The target was a helix-turn-helix protein from Algoriphagus locisalis.

Target sequence, possibly a single domain: MFSGISKETYSLIPNIIIVFINVKFDINFISLQGNIAIVKDNYKEYRIAFGENLRKLRKARNLDPIDLAALIGGVDPKQIYRIENAENIPSHEMIIAIAVKLGYTPAQLHDFKFPLKLNTEFRKVDHVSSKSNLTYLRRLMDESDFLKDNRTVSEIVSKCSELFKIDLKSTSVSIALKSLVIKNELVRTPSSKRKNRYLYRIKN

Starting nanobody, numbered sequentially along the chain: QVQLQESGGGLVQPGGSLRLSCAASGTTFSINATGWYRQAPGKERELVASIGSRGKTYYAESVEGRFTISRDNVKNTLYLQMNSLKPEDTAMYYCRDIDTLSWGQGTQVTVSS

A model of the two together, with the target as the first chain:
């Protein structure tokens, strides 16, 4: 615990300011040592790519920046010039307005690439690969009698959660089940009770 | 490739006038957007005035009524008439063709106090 936080309220205010400033400066200082371009300029390449793409799409409509500002309405032409010069990032509302007025979706306005450094930590926890799904399904086949009877995808997901304490996604499990049917390890039959629903069981 | 050359800057007293010129070579001016920017020491570059392909003009609030942008498509030249100059107009002035992303070298305007 920081000693300033445990002090008097007045001491906490100066310490809070120092800690807040130091956390911002420490983060910026750490970024200066190794990642300042990432923190300070993380989105410079995005601004450049967005501005270039906006220029292309605006020109495709035979509009100059003054025309585009008038088309959007309530926009100072300076803002269009700044966006295309990569000097600022438009708000999400402005992005939507630009897209709609040019006759594009917001996704089409972002049809470009730029360097990204993604946090991959979540993929280690949240992603269950097709191989992992197959492993659990094979364990279910080998370690229980559950698939000796016809079962729905949702029942299979629930049973895996019960037996293996793993929450598999129904869509991923469906894909893995279809793979096992192709490999002749499972049989798939249409449900007589529900349209477009299938049942799976061990082949024979 | 577009090459842009500004001229017409200089030292002028408050209330005075200057006319800036920007000559383009190697190609014609863009139909869509040409304009004047300025950068004062220690400040970000800002758009001062622009003129669109159909002759519509834009002026920054700080210069509206005092500055006039114009274009001569035959001479391939962009102009900025600056009247009633103030010390805060002191800056390096640049012309730009945003469609080709070209900048000129700049011309210094100094309004003495």

All structures and outcomes described here were computational predictions, and none was measured in a laboratory.

## Candidate 1

R96N and I98H altered CDR3 of the starting nanobody, where R96 had hydrogen-bonded to target N85 and I98 had rested against target Y81. The pair was predicted to improve binding, and this candidate became the current lead. N96 made no lasting contact, whereas H98 stayed against Y81 and added hydrogen bonds to target E84 and N85. Binder S53 lost a hydrogen bond to target D64. Histidine, a ring with polar nitrogens, plausibly suited this mixed aromatic and polar patch, although the two mutations were not separated here.

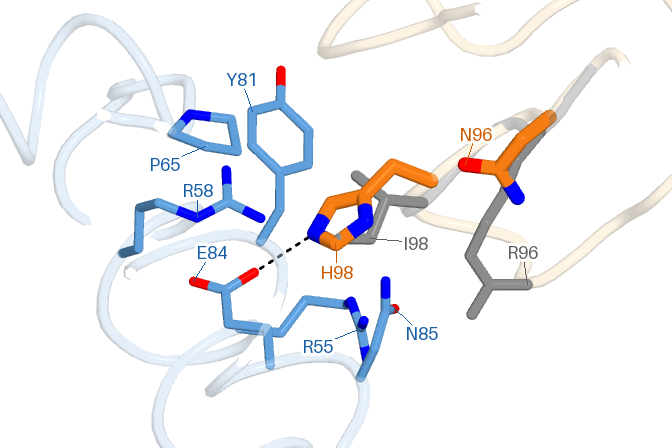
R96N and I98H near target Y81, E84 and N85, with old side chains in gray, new ones in orange and target residues in blue. Throughout, dashed lines are the polar contacts of just the one model drawn; only those that persist from model to model count as bonds in the text.

## Candidate 2

S53Y and Y58S were made in CDR2. The S53 backbone had hydrogen-bonded to target D64, while Y58 had lain against target I66 and P77 and hydrogen-bonded to D76. The candidate was a far poorer predicted binder than the current lead and was dropped. It could not be placed reliably on the target, so crowding at position 53 and loss of the ring at 58 remained only possible explanations.

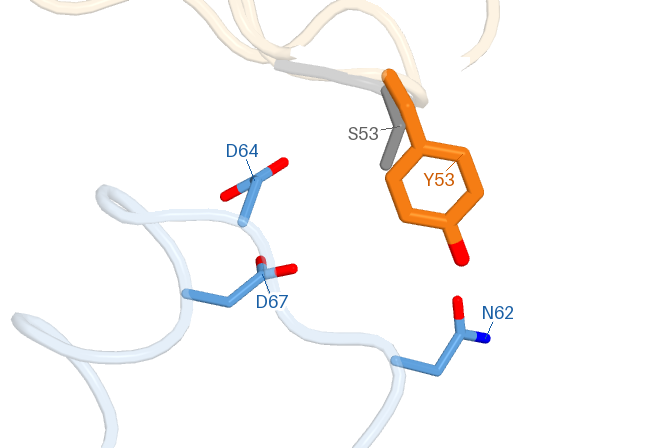
S53Y beside target N62, D64 and D67.

## Candidate 3

F29L changed a CDR1 residue with no persistent target contact, and H98I replaced the histidine that engaged target Y81, E84 and N85. Together they were predicted to impair binding, and the current lead stood. I98 touched all three residues and made a backbone hydrogen bond to target R55, but the bonds to E84 and N85 were gone. Nonpolar contact may have been an inadequate substitute for them.

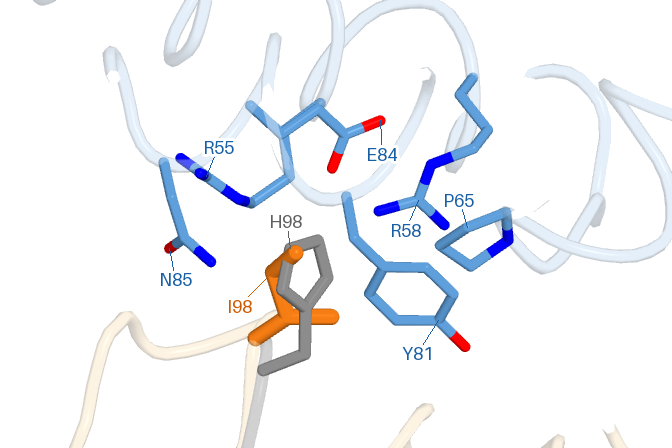
H98I among target R55, Y81, E84 and N85.

## Candidate 4

N32D placed a negative charge in CDR1, where the asparagine had only grazed target K59 and D64. Predicted binding was essentially unchanged, and the mutation was not kept. The aspartate was equally peripheral, probably too loosely engaged with either charged neighbor to matter.

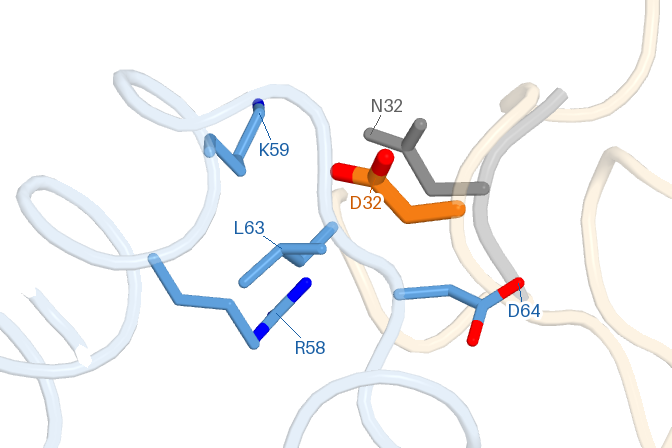
N32D near target K59 and D64.

## Candidate 5

G52N added a side chain to a CDR2 glycine that had brushed target D64 and I66. It was predicted to impair binding severely and was discarded. No dependable model of the complex emerged. The loop may have lacked room for a side chain, or needed a backbone shape that glycine adopts more easily.

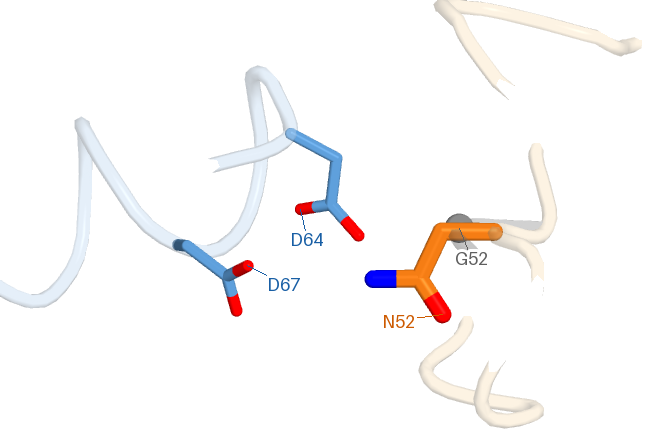
G52N beside target D64 and D67.

## Candidate 6

F29L was tested alone, at the CDR1 position that had no regular contact with the target. This candidate was a better predicted binder and became the current lead. L29 also stayed off the target, but binder S53 regained its hydrogen bond to target D64, and binder D99 now lay near the like charge of D64 instead of target E84. Direct contacts did not explain the gain, which may have come from altered loop shape. The result also singled out H98I as the harmful mutation in candidate 3.

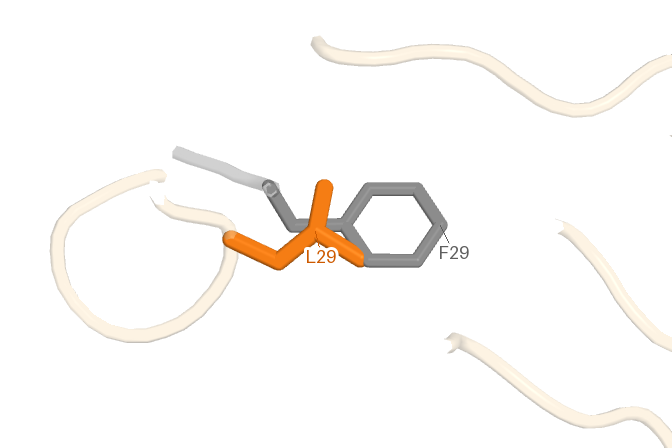
F29L, with no target residue close enough to be drawn.

## Candidate 7

S50G and Y58F each removed a hydroxyl from CDR2. S50 had touched and hydrogen-bonded to target Y81, and Y58 had covered target I66, D76 and P77 while hydrogen-bonding to D76. The result was a much poorer predicted binder, and neither mutation was retained. G50 hardly reached Y81, while F58 lay against I66, P77 and Y81. Both hydrogen bonds had disappeared, suggesting that ring contact could not compensate for their combined loss.

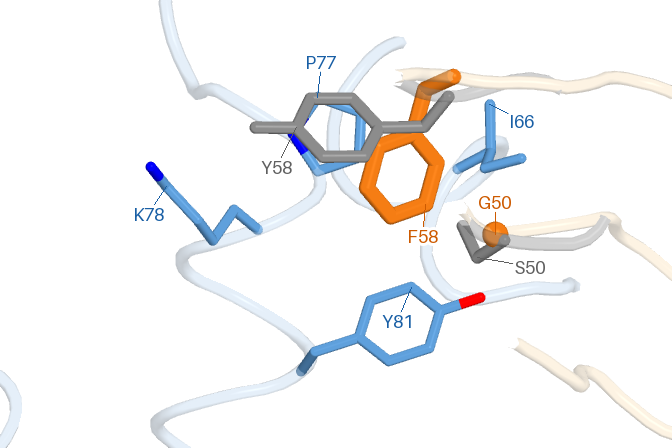
S50G and Y58F with target I66, P77, K78 and Y81.

## Candidate 8

A33V enlarged a CDR1 residue touching target P65, and L101V shortened a CDR3 residue touching target R55. Predicted binding stayed about level, so the current lead was retained. V33 extended its contacts to target D64 and Y81, and V101 still met R55, but binder D99 lost its salt bridge to target R58. The gains and losses may have cancelled.

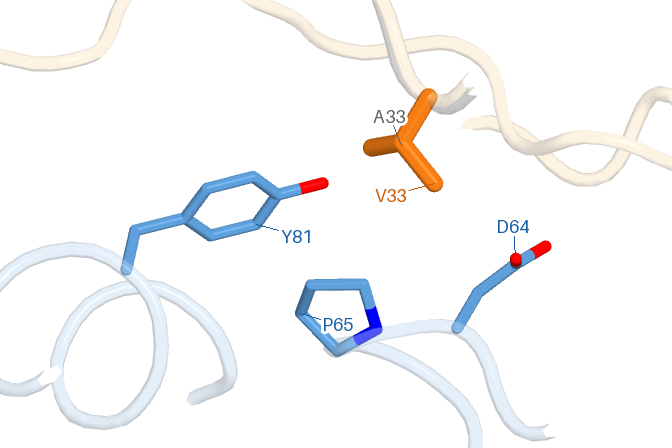
A33V against target D64, P65 and Y81.

## Candidate 9

N32H introduced a ring where asparagine had lightly touched target K59 and D64. It made no appreciable difference to predicted binding and was not adopted. H32 only skimmed D64, while binder Y58 gained contact with target K78. As with aspartate, the side chain seemed too marginal to have much effect.

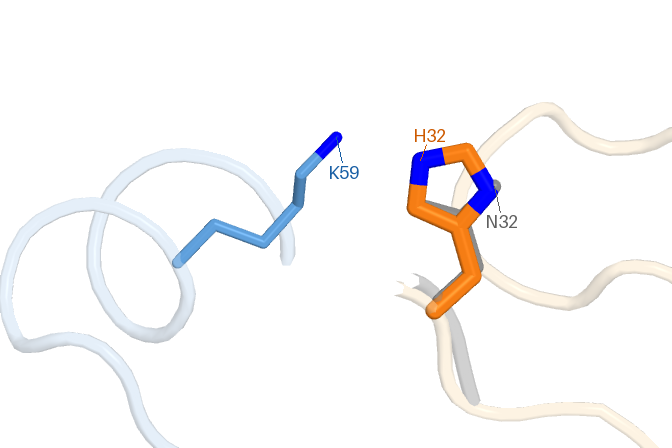
N32H near target K59.

## Candidate 10

R54H and Y58Q were combined in CDR2. R54 had formed a salt bridge with target D67 and a hydrogen bond to the backbone of target N62, and Y58 had engaged target I66, D76 and P77. The pair was predicted to impair binding greatly and was rejected. The binding orientation was uncertain, but losing the positive charge, the tyrosine ring or both could have been responsible.

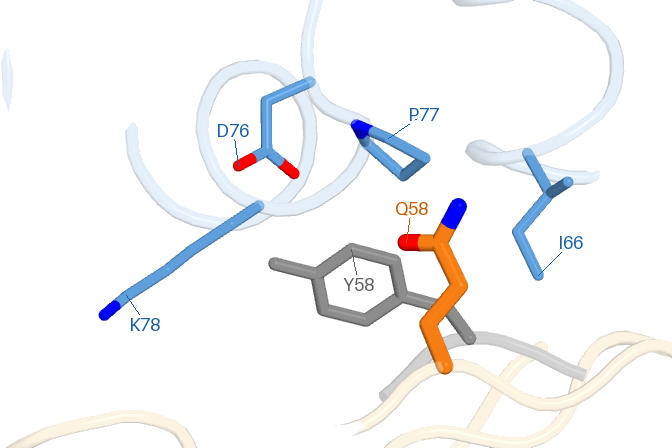
Y58Q with target I66, D76, P77 and K78.

## Candidate 11

H98I and D99E changed adjacent CDR3 residues. H98 had contacted target Y81 and hydrogen-bonded to E84 and, through its backbone, R55. D99 had formed a salt bridge with target R58 and touched K59, close to D64. This far poorer predicted binder was set aside, and its contacts could not be assigned reliably. H98I had already proved unfavorable in the predictions, and the longer glutamate may additionally have misplaced the charge facing R58.

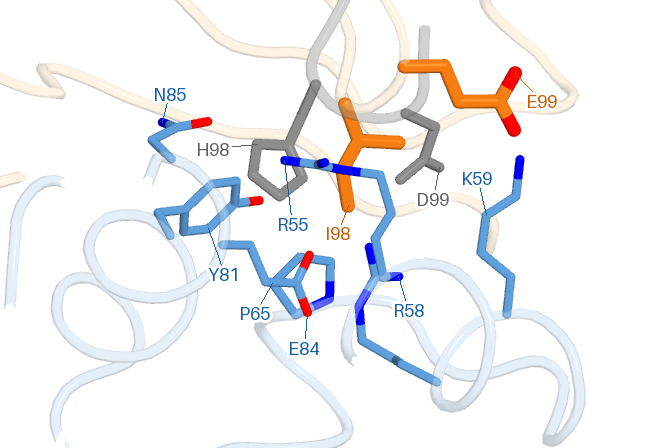
H98I and D99E near target R58, K59, Y81 and E84.

## Candidate 12

Y58N replaced the tyrosine lying over target I66, D76 and P77, while L101Q replaced the leucine against target R55. The mutations were predicted to impair binding substantially and were not carried forward. No convincing bound arrangement was found. Asparagine was probably too small to span the tyrosine's patch, though a contribution from L101Q could not be excluded.

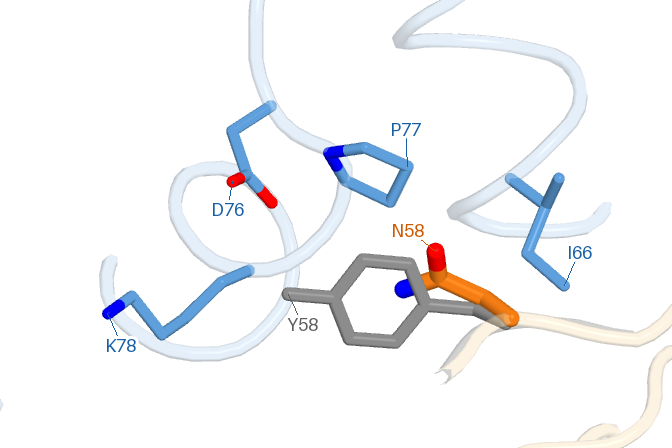
Y58N facing target I66, D76, P77 and K78.

## Candidate 13

L101S put a small polar residue where leucine had leaned on target R55. The candidate was comparable to the current lead in predicted binding and did not replace it. S101 hydrogen-bonded to R55, and binder D99 gained a salt bridge with target K59. Arginine offers both a hydrocarbon stem and a polar tip, which may explain why either kind of partner served.

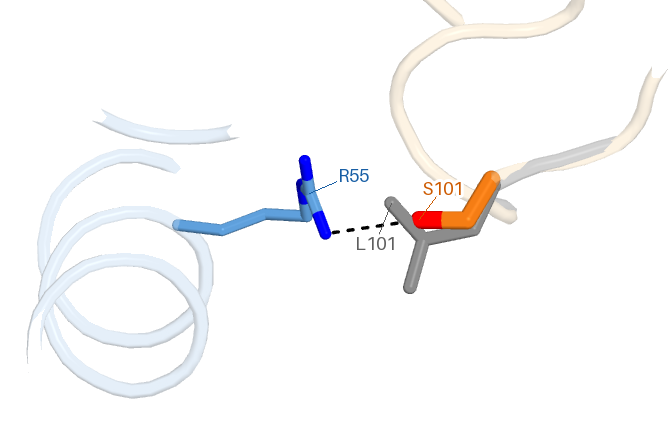
L101S beside target R55.

## Candidate 14

S50L and Y58F replaced the residues that hydrogen-bonded to target Y81 and D76, respectively. A large impairment of binding was predicted, leaving the current lead in place. The complex could not be modelled with confidence. As in candidate 7, both hydroxyls were absent, and leucine may also have crowded Y81.

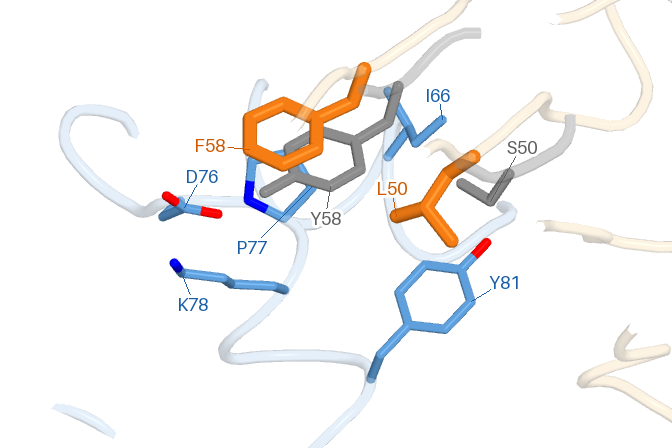
S50L and Y58F with target I66, D76, P77 and Y81.

## Candidate 15

G52S and S53R enlarged two CDR2 neighbors. G52 had made slight contact with target D64 and I66, and S53 had hydrogen-bonded to D64 through both backbone and side chain. The candidate was a far poorer predicted binder and was abandoned. Nevertheless, S52 touched D64, and R53 formed a salt bridge with it and hydrogen bonds to target N62. These contacts did not account for the result, although G52N had likewise suggested a need for glycine at position 52.

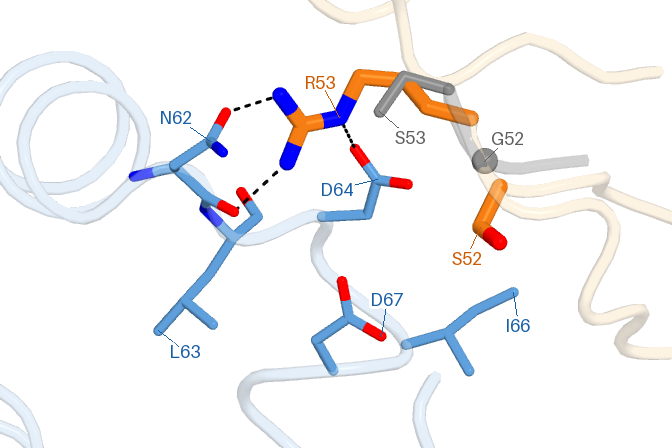
G52S and S53R near target N62, D64, I66 and D67.

## Candidate 16

I31D changed a CDR1 isoleucine that had no stable target contact, and L101V trimmed the leucine against target R55. The combination was predicted to improve binding and became the current lead. D31 made a backbone hydrogen bond to target K59, V101 preserved the R55 contact, and binder D99 gained a salt bridge with K59. Fuller engagement of this lysine was a plausible cause, but neither mutation was tested alone, and the same salt bridge had brought no net gain in candidate 13.

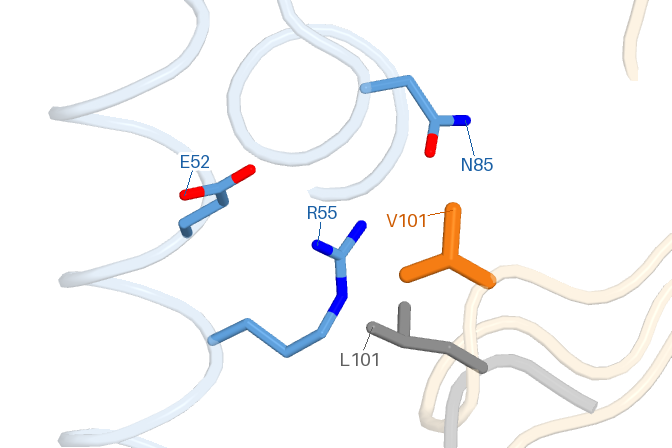
L101V with target E52, R55 and N85.

## Candidate 17

N32I was paired with Y58D. In the current lead, N32 hydrogen-bonded to target K59, and Y58 spanned target I66, D76, P77 and K78, with a hydrogen bond to D76. The pair was predicted to impair binding sharply and was not kept. No trustworthy placement was obtained. Isoleucine could not offer a side-chain hydrogen bond, and aspartate, besides lacking the ring, might have been repelled by D76.

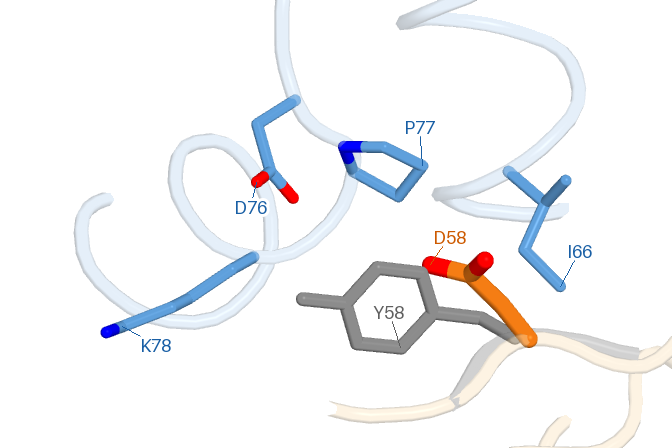
Y58D near target I66, D76, P77 and K78.

## Candidate 18

Y58R alone replaced the tyrosine that covered target I66, D76, P77 and K78. It gave a much poorer predicted binder and was rejected. The model settled on no reliable interface. Although arginine could in principle pair with D76, its flexible, charged chain was presumably a poor substitute for a flat ring against I66 and P77.

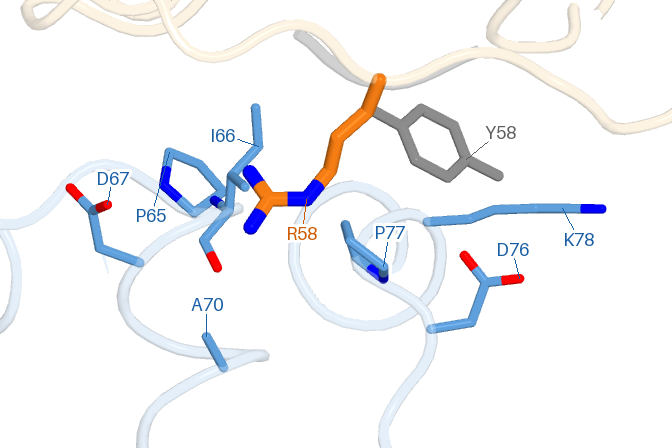
Y58R among target I66, D67, D76, P77 and K78.

## Final design and target preferences

Candidate 16 was the best design overall and a far better predicted binder than the starting nanobody. It carried F29L, I31D, R96N, I98H and L101V, and its interface was modelled with confidence.

Final sequence: QVQLQESGGGLVQPGGSLRLSCAASGTTLSDNATGWYRQAPGKERELVASIGSRGKTYYAESVEGRFTISRDNVKNTLYLQMNSLKPEDTAMYYCNDHDTVSWGQGTQVTVSS

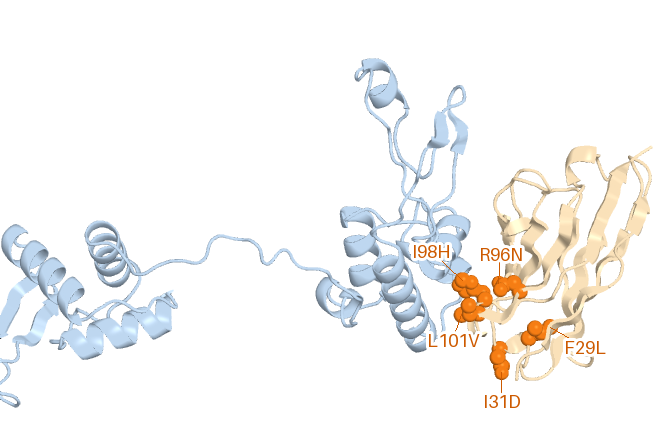
The final complex, with the target in pale blue, the binder in pale orange and side chains that differ from the start as orange spheres.

In CDR3, the predictions favored histidine over isoleucine at binder position 98, where it combined ring contact with target Y81 and a hydrogen bond to E84. Binder D99 supplied a negative charge for target R58 and K59, and CDR1 residues D31 and N32 also engaged K59. Position 101 appeared tolerant, with leucine, valine or serine each meeting target R55. Leucine was preferred to phenylalanine at position 29 despite lying off the interface. In the framework, Y37, E44 and L47 contacted target N85, R82 and Y81, respectively, but were never varied.

In CDR2, the predictions favored the original residues: small hydroxyl side chains at 50 and 53 for target Y81 and D64, glycine at 52, positive charges at 54 and 56 for target D67, and tyrosine at 58 for the patch around target I66, D76 and P77. Only positions 52 and 58 were tested singly, and K56 was never changed. Every candidate that altered this loop was a far poorer predicted binder, so the clearest changes to avoid were adding a side chain at 52, removing the ring at 58, and stripping the hydroxyls from 50 and 58 together.